The target is a PqqD family protein from Zetaproteobacteria.

Target sequence: MSETFEIIVPEYPKRVDRLVCEELEEMGSYVYIHEDNGTTVTLNPTASAVFDMCDGEHRAEDMAGLIAETLGVEHAVALRDVNDVLAELSGFGFFQN

Starting antibody Fv, numbered sequentially along each chain: VH: EVQLQQSGPELVKPGASVKVSCKASGYTFTDFIIYWVKQNHGESLEWIAYISSYNDRIFYNQKFQGKATVTLDKSSSTAFMHLNSLTSEDSAVYYCARIKKYFFFWGQGTLVTVSA VL: QAVVTQESALTTSPGETVTLTCRSSTGAKASLGFANWVQEKPDHLFSGLIGVANFRAPGVPARFSGSLTGDKAVLTITGAQTEDEAIYFCALIYSGRLVFGGGTKLTVL

Co-folded model of the target and the binder:
Amino acid sequence: MSETFEIIVPEYPKRVDRLVCEELEEMGSYVYIHEDNGTTVTLNPTASAVFDMCDGEHRAEDMAGLIAETLGVEHAVALRDVNDVLAELSGFGFFQN
Amino acid sequence: EVQLQQSGPELVKPGASVKVSCKASGYTFTDFIIYWVKQNHGESLEWIAYISSYNDRIFYNQKFQGKATVTLDKSSSTAFMHLNSLTSEDSAVYYCARIKKYFFFWGQGTLVTVSA
Amino acid sequence: QAVVTQESALTTSPGETVTLTCRSSTGAKASLGFANWVQEKPDHLFSGLIGVANFRAPGVPARFSGSLTGDKAVLTITGAQTEDEAIYFCALIYSGRLVFGGGTKLTVL
Repeated sequence: MSETFEIIVPEYPKRVDRLVCEELEEMGSYVYIHEDNGTTVTLNPTASAVFDMCDGEHRAEDMAGLIAETLGVEHAVALRDVNDVLAELSGFGFFQN
Repeated sequence: EVQLQQSGPELVKPGASVKVSCKASGYTFTDFIIYWVKQNHGESLEWIAYISSYNDRIFYNQKFQGKATVTLDKSSSTAFMHLNSLTSEDSAVYYCARIKKYFFFWGQGTLVTVSA
Repeated sequence: QAVVTQESALTTSPGETVTLTCRSSTGAKASLGFANWVQEKPDHLFSGLIGVANFRAPGVPARFSGSLTGDKAVLTITGAQTEDEAIYFCALIYSGRLVFGGGTKLTVL
């Protein structure tokens, strides 16, 4: 018997309220800690920006647009990367919705 | 290179409305975000809104909700900002700007003067 | 909402190195590692100087350089010139939203 589980990402992801962010300057990365359950994730600068935009008012397409324009990458590439980041964050329980 | 050409200066009376245009050239209008910025008399800058080409999605600074309305005409590669119910506090230079590949590209500005 | 602060005014002399600072008052990091420096000369002439990852905009002299670490951006002018007298704004992105500092008036005497 095989089961397939898909990670559900909210259309307008919203970060959990009790979150701590620490910058790891030497590694160029950011550590986020979910204070309610102790879950920790380390994100590179682009993934951190995606998470920062998770304010309940941005869809993945909106985040990808800002990233694509700012960094000069193709929107489709940005969207794939945004969706990967959102799926990871959702799977770790970092969204309240 | 990206160029943003804004409409000319406006001199209007209190209570009137104005519509500022911002025409993009040098690129196709397929992927864009246009920011609108107000430069106050004290030379401070305030972000008003941005409009994204995806489903004409718009994000406003809460301070400007109800005052400003931004729209996009993709066929003419032109973004618009409509300012309503003008008062002397709305007298300012208004800019459109675009982030493209690391940098802001600025329009030349549109002076709006509200005279009693 | 994040508040971005800059020195209100600085004075330097031709040939000197000057640094301008831009910082979030809340300590919040800027999204995308983004600090953009913009020069305003008389008659509202806005020119982009420094963008993401400290890239200089095309045509900007090499004496302009930038750095960004989390909540702090620095613009350095190495060997200031009289034509560098201007107002310098920084812009930071927080949650997809653009926040400007108050601007630094640089006087070159």

All structures and effects described here come from computational prediction, and none has been measured.

Step 1 is light-chain R97E: predicted binding deteriorates sharply versus the parent sequence. In CDR-L3, R97 forms salt bridges with target D55 and E57, while the glutamate version cannot be placed on the target with confidence. The likely cause is charge reversal, which puts an acid beside an already acidic loop.

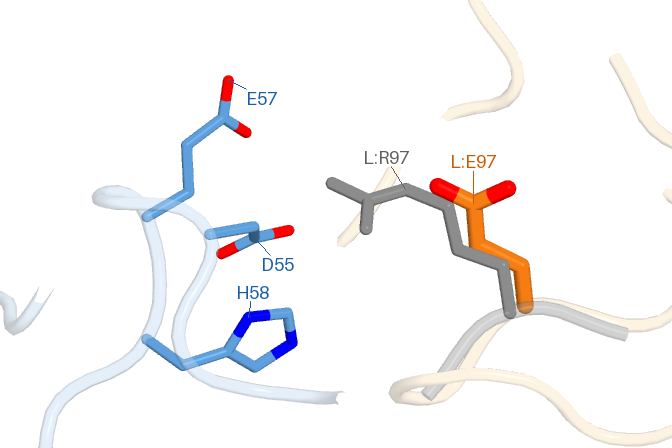
Light-chain R97E is overlaid on the parent pose near target D55, E57 and H58, with the old side chain gray, the new one orange and target residues blue. Here and below, any dashes link polar atoms that lie close in one sampled model; only those that persist from model to model count as bonds in the text.

Step 2 tests heavy-chain F32P and Y54F with light-chain R97Y, and the predicted effect is strongly unfavorable. Heavy-chain F32 in CDR-H1 only grazes target E69, heavy-chain Y54 in CDR-H2 rests against target H75, and light-chain R97 supplies the salt bridges just described. No reliable complex emerges for the variant. Proline could distort its loop, and the other replacements remove a hydroxyl and a positive charge, but their effects cannot be separated.

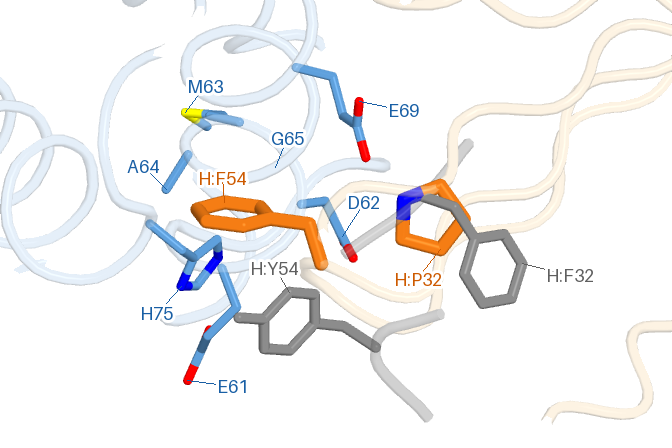
Heavy-chain Y54F and F32P are superimposed on the parent pose, with target residues including G65, E69 and H75.

When heavy-chain F59Y is applied in step 3, contact with the target should weaken greatly. The CDR-H2 phenylalanine lies against target H58 and D62, whereas the tyrosine version has no dependable binding position. Only a hydroxyl is added, so the site may lack room for it or a partner to satisfy it.

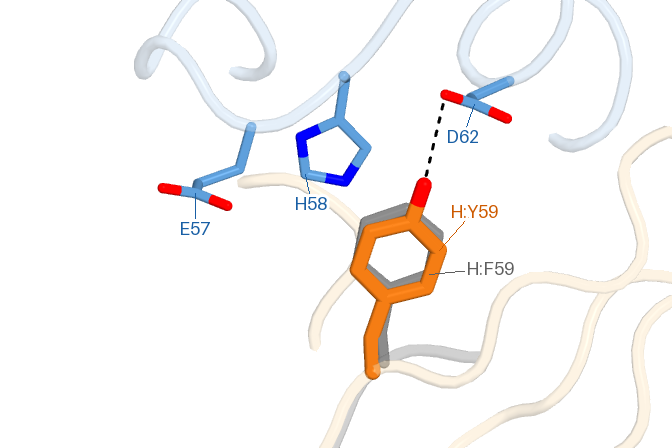
Heavy-chain F59Y is shown with target E57, H58 and D62.

Step 4 combines heavy-chain Y54F and Y102S with light-chain L32Y: modelled binding falls far below that of the parent sequence. Besides the contact of heavy-chain Y54 with target H75, this affects heavy-chain Y102 in CDR-H3, which hydrogen bonds backbone to backbone with target T70 and leans on L71. Light-chain L32 in CDR-L1 sits against target A49. The variant's placement is uncertain. Serine gives up an aromatic surface and tyrosine might crowd the alanine, though no single replacement can be blamed.

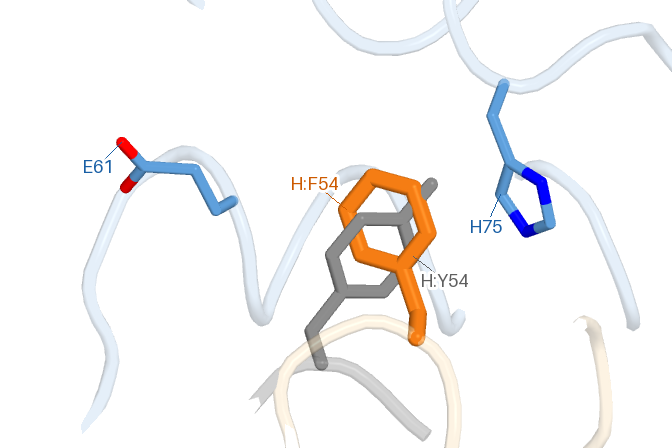
Heavy-chain Y54F appears with target E61 and H75.

Step 5 evaluates heavy-chain Y50F, and the computed call is very unfavorable. Y50 in CDR-H2 hydrogen bonds to target H58, and with phenylalanine there is no convincing docked arrangement. Since the ring stays and only the hydroxyl goes, that hydrogen bond probably helps hold the antibody in position.

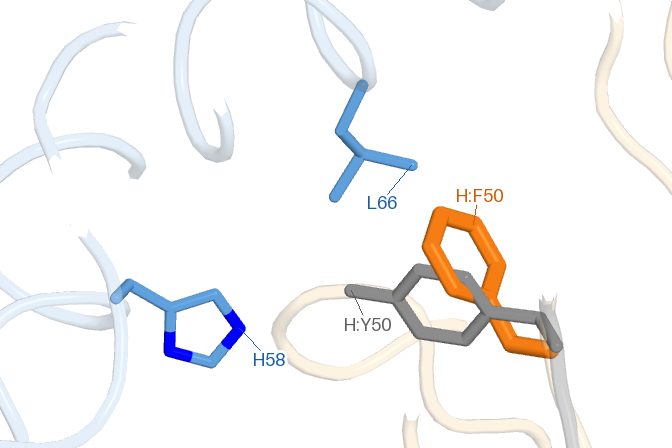
Heavy-chain Y50F is laid onto the parent pose beside target H58 and L66.

With heavy-chain I99Y and light-chain F34D and I93N in step 6, binding is expected to weaken severely. Heavy-chain I99 in CDR-H3 and light-chain F34 in CDR-L1 both press against target T70, while light-chain I93 in CDR-L3 brushes target L66. The new sequence yields no trustworthy pose. Together, the replacements make a nonpolar patch more polar and add a charge, which plausibly suits this helix poorly, although none is tested alone.

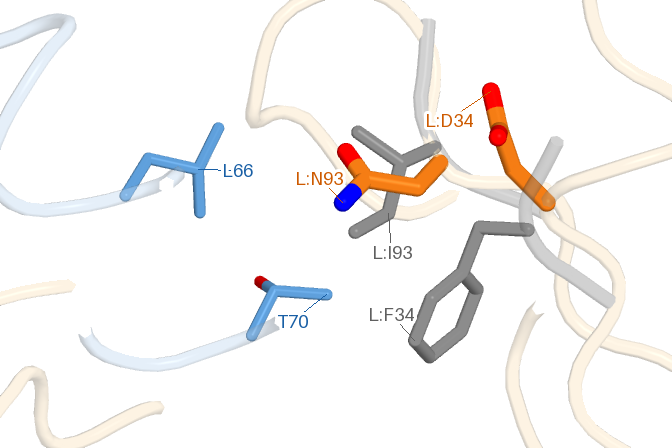
Light-chain F34D and I93N are overlaid on the parent pose with target L66 and T70.

Step 7 is heavy-chain F59N: predicted binding drops steeply from the parent sequence. Asparagine removes the ring that covers target H58 and D62, and the complex is no longer confidently modelled. Taken with F59Y, this suggests that the position is particular about both shape and polarity, since a smaller polar residue and a slightly larger aromatic both do badly.

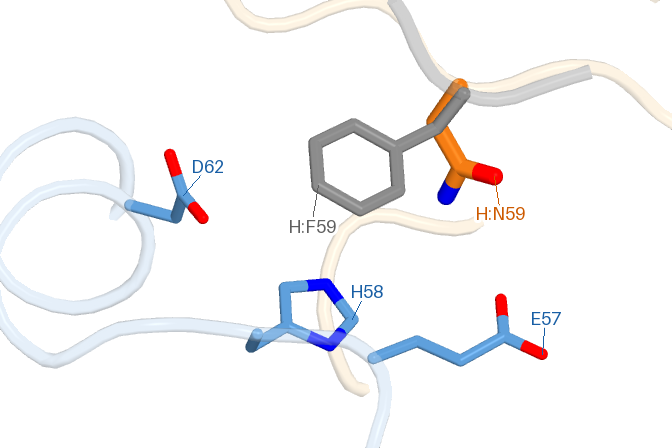
Heavy-chain F59N is drawn with target E57, H58 and D62.

Step 8 tests heavy-chain R98K, and the predicted effect on binding is favorable. The CDR-H3 arginine forms a salt bridge with target E69. Lysine keeps the positive charge but makes no consistent target contact in this model, so the contacts do not explain the gain. R98K is carried forward into the parent sequence.

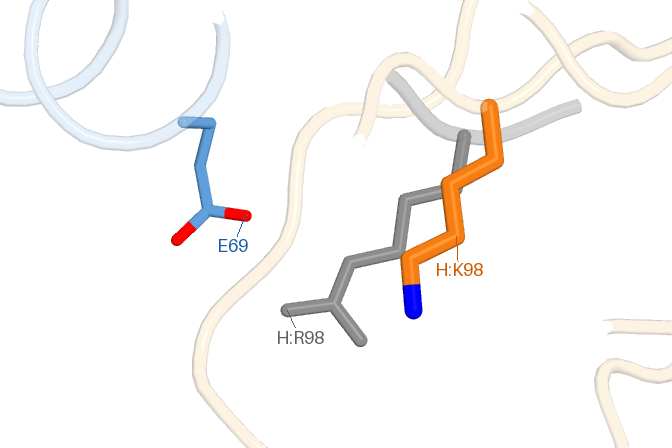
Heavy-chain R98K is shown with target E69.

When step 9 applies heavy-chain Y35V and F59L with light-chain Y94K, the interaction should weaken substantially. In the parent sequence, heavy-chain Y35 in CDR-H1 just reaches target L66, heavy-chain F59 covers H58 and D62, and light-chain Y94 in CDR-L3 lies against D52. The variant binds in a different modelled orientation, where neither the valine nor the leucine holds a contact and the lysine only skims target E69. Losing these aromatic rings together may remove the shape that sets the original orientation.

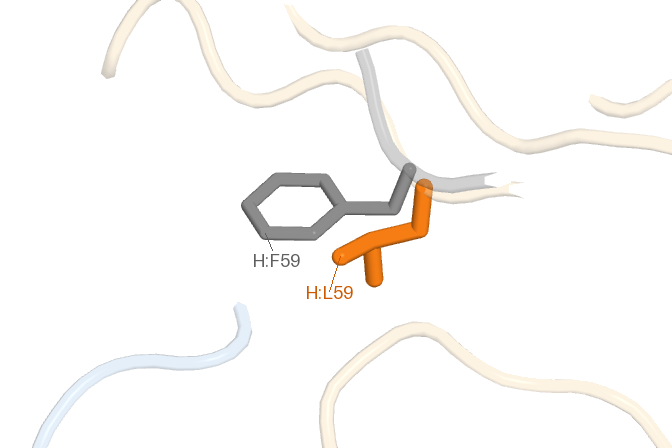
Heavy-chain F59L is shown with the old binder laid onto the new pose, and no target residue is near enough to draw.

Step 10 is heavy-chain R57E: computed binding is much poorer than for the parent sequence. This CDR-H2 arginine hydrogen bonds to the backbone of target E57 and both rests on and forms a salt bridge with target D62, despite the like charge of target R59 nearby. The glutamate variant has no reliable placement. It cannot donate that hydrogen bond and would repel D62, which apparently outweighs any attraction to R59.

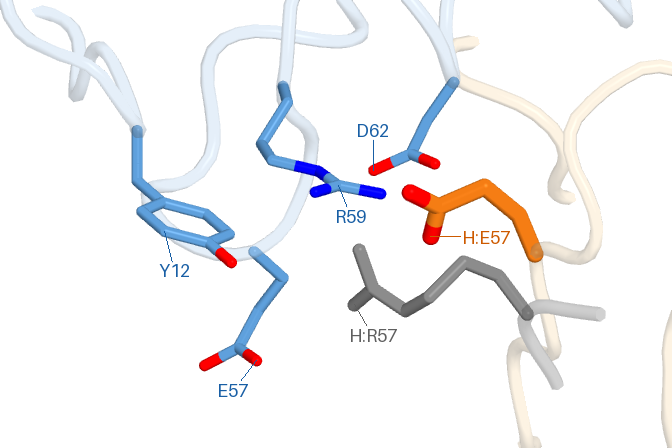
Heavy-chain R57E is superimposed on the parent pose among target Y12, E57, R59 and D62.

Step 11 evaluates heavy-chain N55L, and the prediction is unfavorable. Asparagine in CDR-H2 hydrogen bonds to target D62, whereas leucine simply lies against E61 and D62. The antibody still touches this spot, but a nonpolar side chain probably makes a poor neighbor for carboxylates that need water or hydrogen-bond donors.

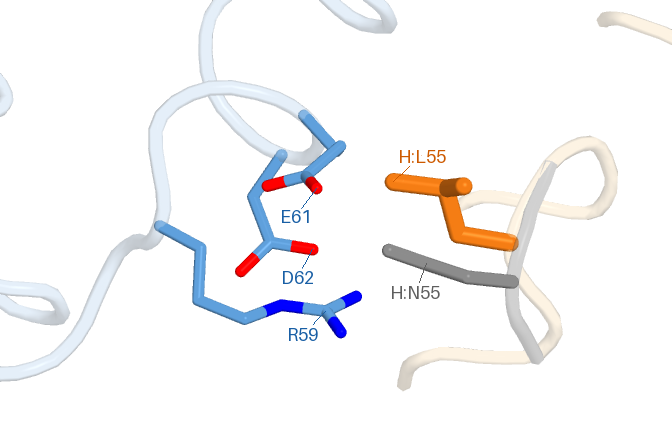
Heavy-chain N55L appears beside target R59, E61 and D62.

Once light-chain A30L is introduced in step 12, binding is expected to weaken markedly. The CDR-L1 alanine fits against target Y30, while leucine keeps no stable contact with the target. A reasonable inference is that the space suits a methyl group and a bulkier side chain disrupts the fit.

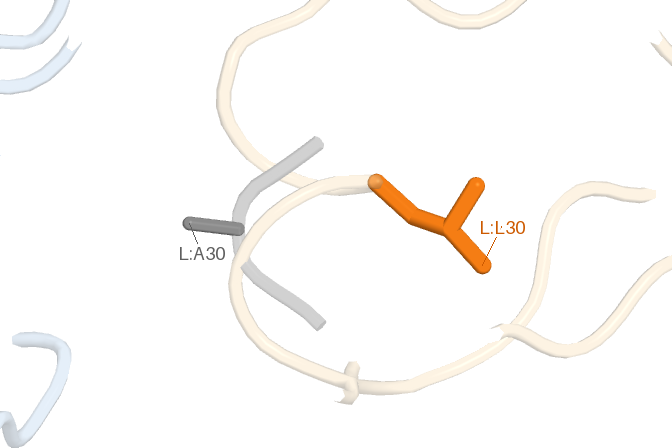
Light-chain A30L is shown with the old binder placed on the new pose, with no target residue close enough to include.

Step 13 combines heavy-chain Y54H and F59Y with light-chain G96K: predicted binding deteriorates heavily versus the parent sequence. The heavy-chain replacements alter the rings facing target H75 and H58/D62, and light-chain G96 in CDR-L3 only lightly touches target M53 and L66. The variant cannot be docked with confidence. Lysine may be too large and charged for that nonpolar spot, but F59Y was already damaging alone, so little can be concluded about the other replacements.

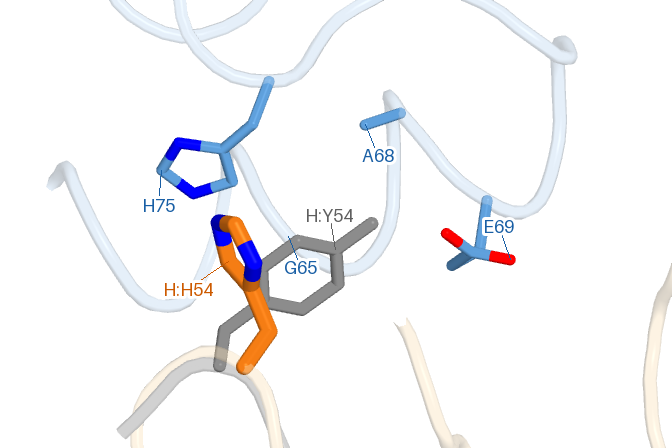
Heavy-chain Y54H is overlaid on the parent pose with target G65, A68, E69 and H75.

Step 14 tests light-chain G33N, and the computed call is favorable. Glycine in CDR-L1 makes only marginal contact with target Y30. Asparagine hydrogen bonds to Y30 and settles against target P45, so it seems to fill unused space with an amide that finds a partner. G33N joins R98K in the parent sequence.

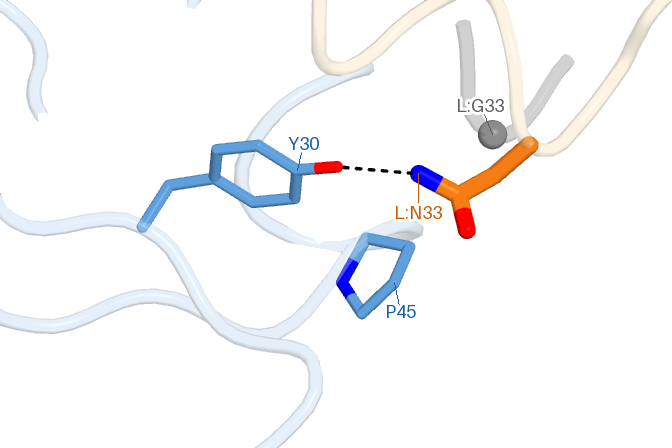
Light-chain G33N is drawn with target Y30 and P45.

When heavy-chain F29S, K98R and K101S are applied in step 15, contact with the target should strengthen. Position 29 in CDR-H1 has no persistent target contact as either residue. K98R restores the starting arginine, and here both lysine, now modelled in the updated parent sequence, and arginine form a salt bridge with target E69. At position 101 in CDR-H3, serine keeps the backbone-to-backbone hydrogen bond with E69 but loses lysine's contact with target G72. These contacts offer no clear reason for the gain, and no replacement can take individual credit. All three are carried forward.

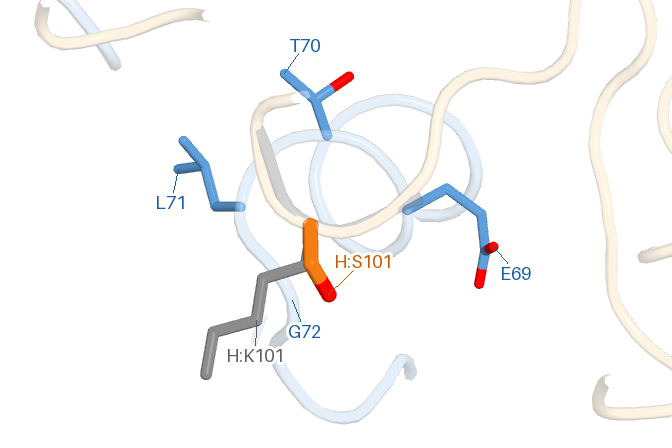
Heavy-chain K101S is shown with target E69, T70, L71 and G72.

Step 16 is heavy-chain S101E: modelled binding declines versus the parent sequence. Glutamate retains the backbone hydrogen bond with target E69 and reaches G72, as lysine once did. That added contact brings no net benefit, perhaps because it comes with a negative charge close to E69. Serine stays.

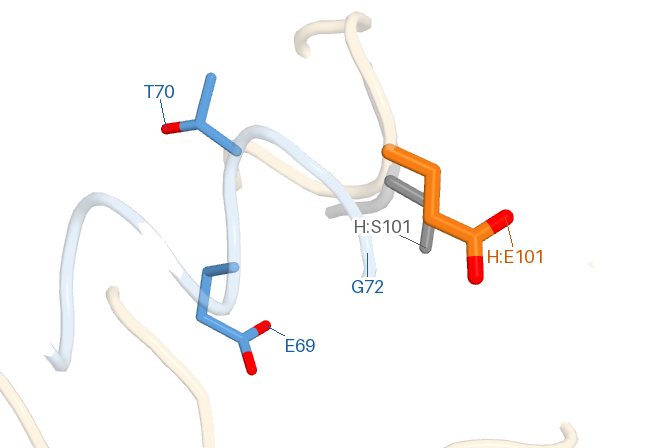
Heavy-chain S101E appears with target E69, T70 and G72.

The best design overall is the one from step 15, which carries heavy-chain F29S and K101S and light-chain G33N, with heavy-chain position 98 back to arginine. It is predicted to bind far better than the starting antibody, with a confidently modelled interface.

Final sequence: VH: EVQLQQSGPELVKPGASVKVSCKASGYTSTDFIIYWVKQNHGESLEWIAYISSYNDRIFYNQKFQGKATVTLDKSSSTAFMHLNSLTSEDSAVYYCARIKSYFFFWGQGTLVTVSA VL: QAVVTQESALTTSPGETVTLTCRSSTGAKASLNFANWVQEKPDHLFSGLIGVANFRAPGVPARFSGSLTGDKAVLTITGAQTEDEAIYFCALIYSGRLVFGGGTKLTVL

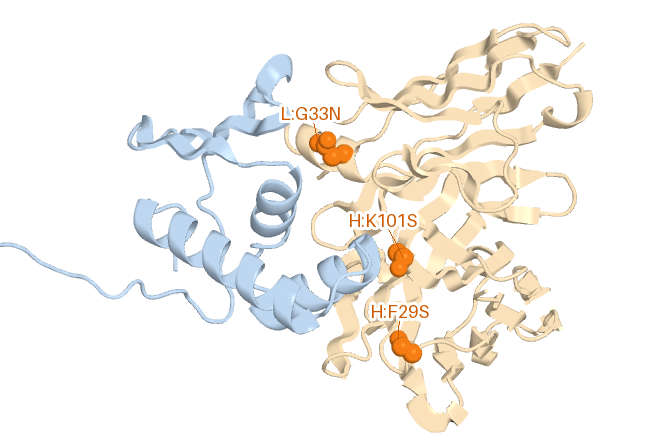
The whole final complex is shown with the target pale blue, the binder pale orange and side chains that differ from the start as orange spheres.

Against this target, the predictions favor hydrogen-bond donors and positive charge facing the acidic surface, supported by closely fitting rings. Around target E57, H58 and D62, that means heavy-chain Y50 with its hydroxyl, a polar N55, a basic R57 and phenylalanine at 59. Along target L66 to L71, the final model uses nonpolar heavy-chain I33 and I99, a basic residue at 98 for E69, and backbone hydrogen bonds from S101 and Y102. Heavy-chain Y54 also hydrogen bonds to E69, though it was never changed alone.

On the light chain, the predictions favor a small residue at 30 and asparagine at 33 against target Y30. In the final model, light-chain F34 covers target P45 and A49, V52 meets T70, Y94 hydrogen bonds to R15, and S95 to the backbone of D52. Light-chain R97 is better kept than made acidic, although its salt bridges are not among the main final contacts.

The changes to avoid are acids at heavy-chain 57 or 101 and light-chain 97, leucine at heavy-chain 55, extra bulk at light-chain 30, and even the seemingly mild swaps between phenylalanine and tyrosine at heavy-chain 50 and 59.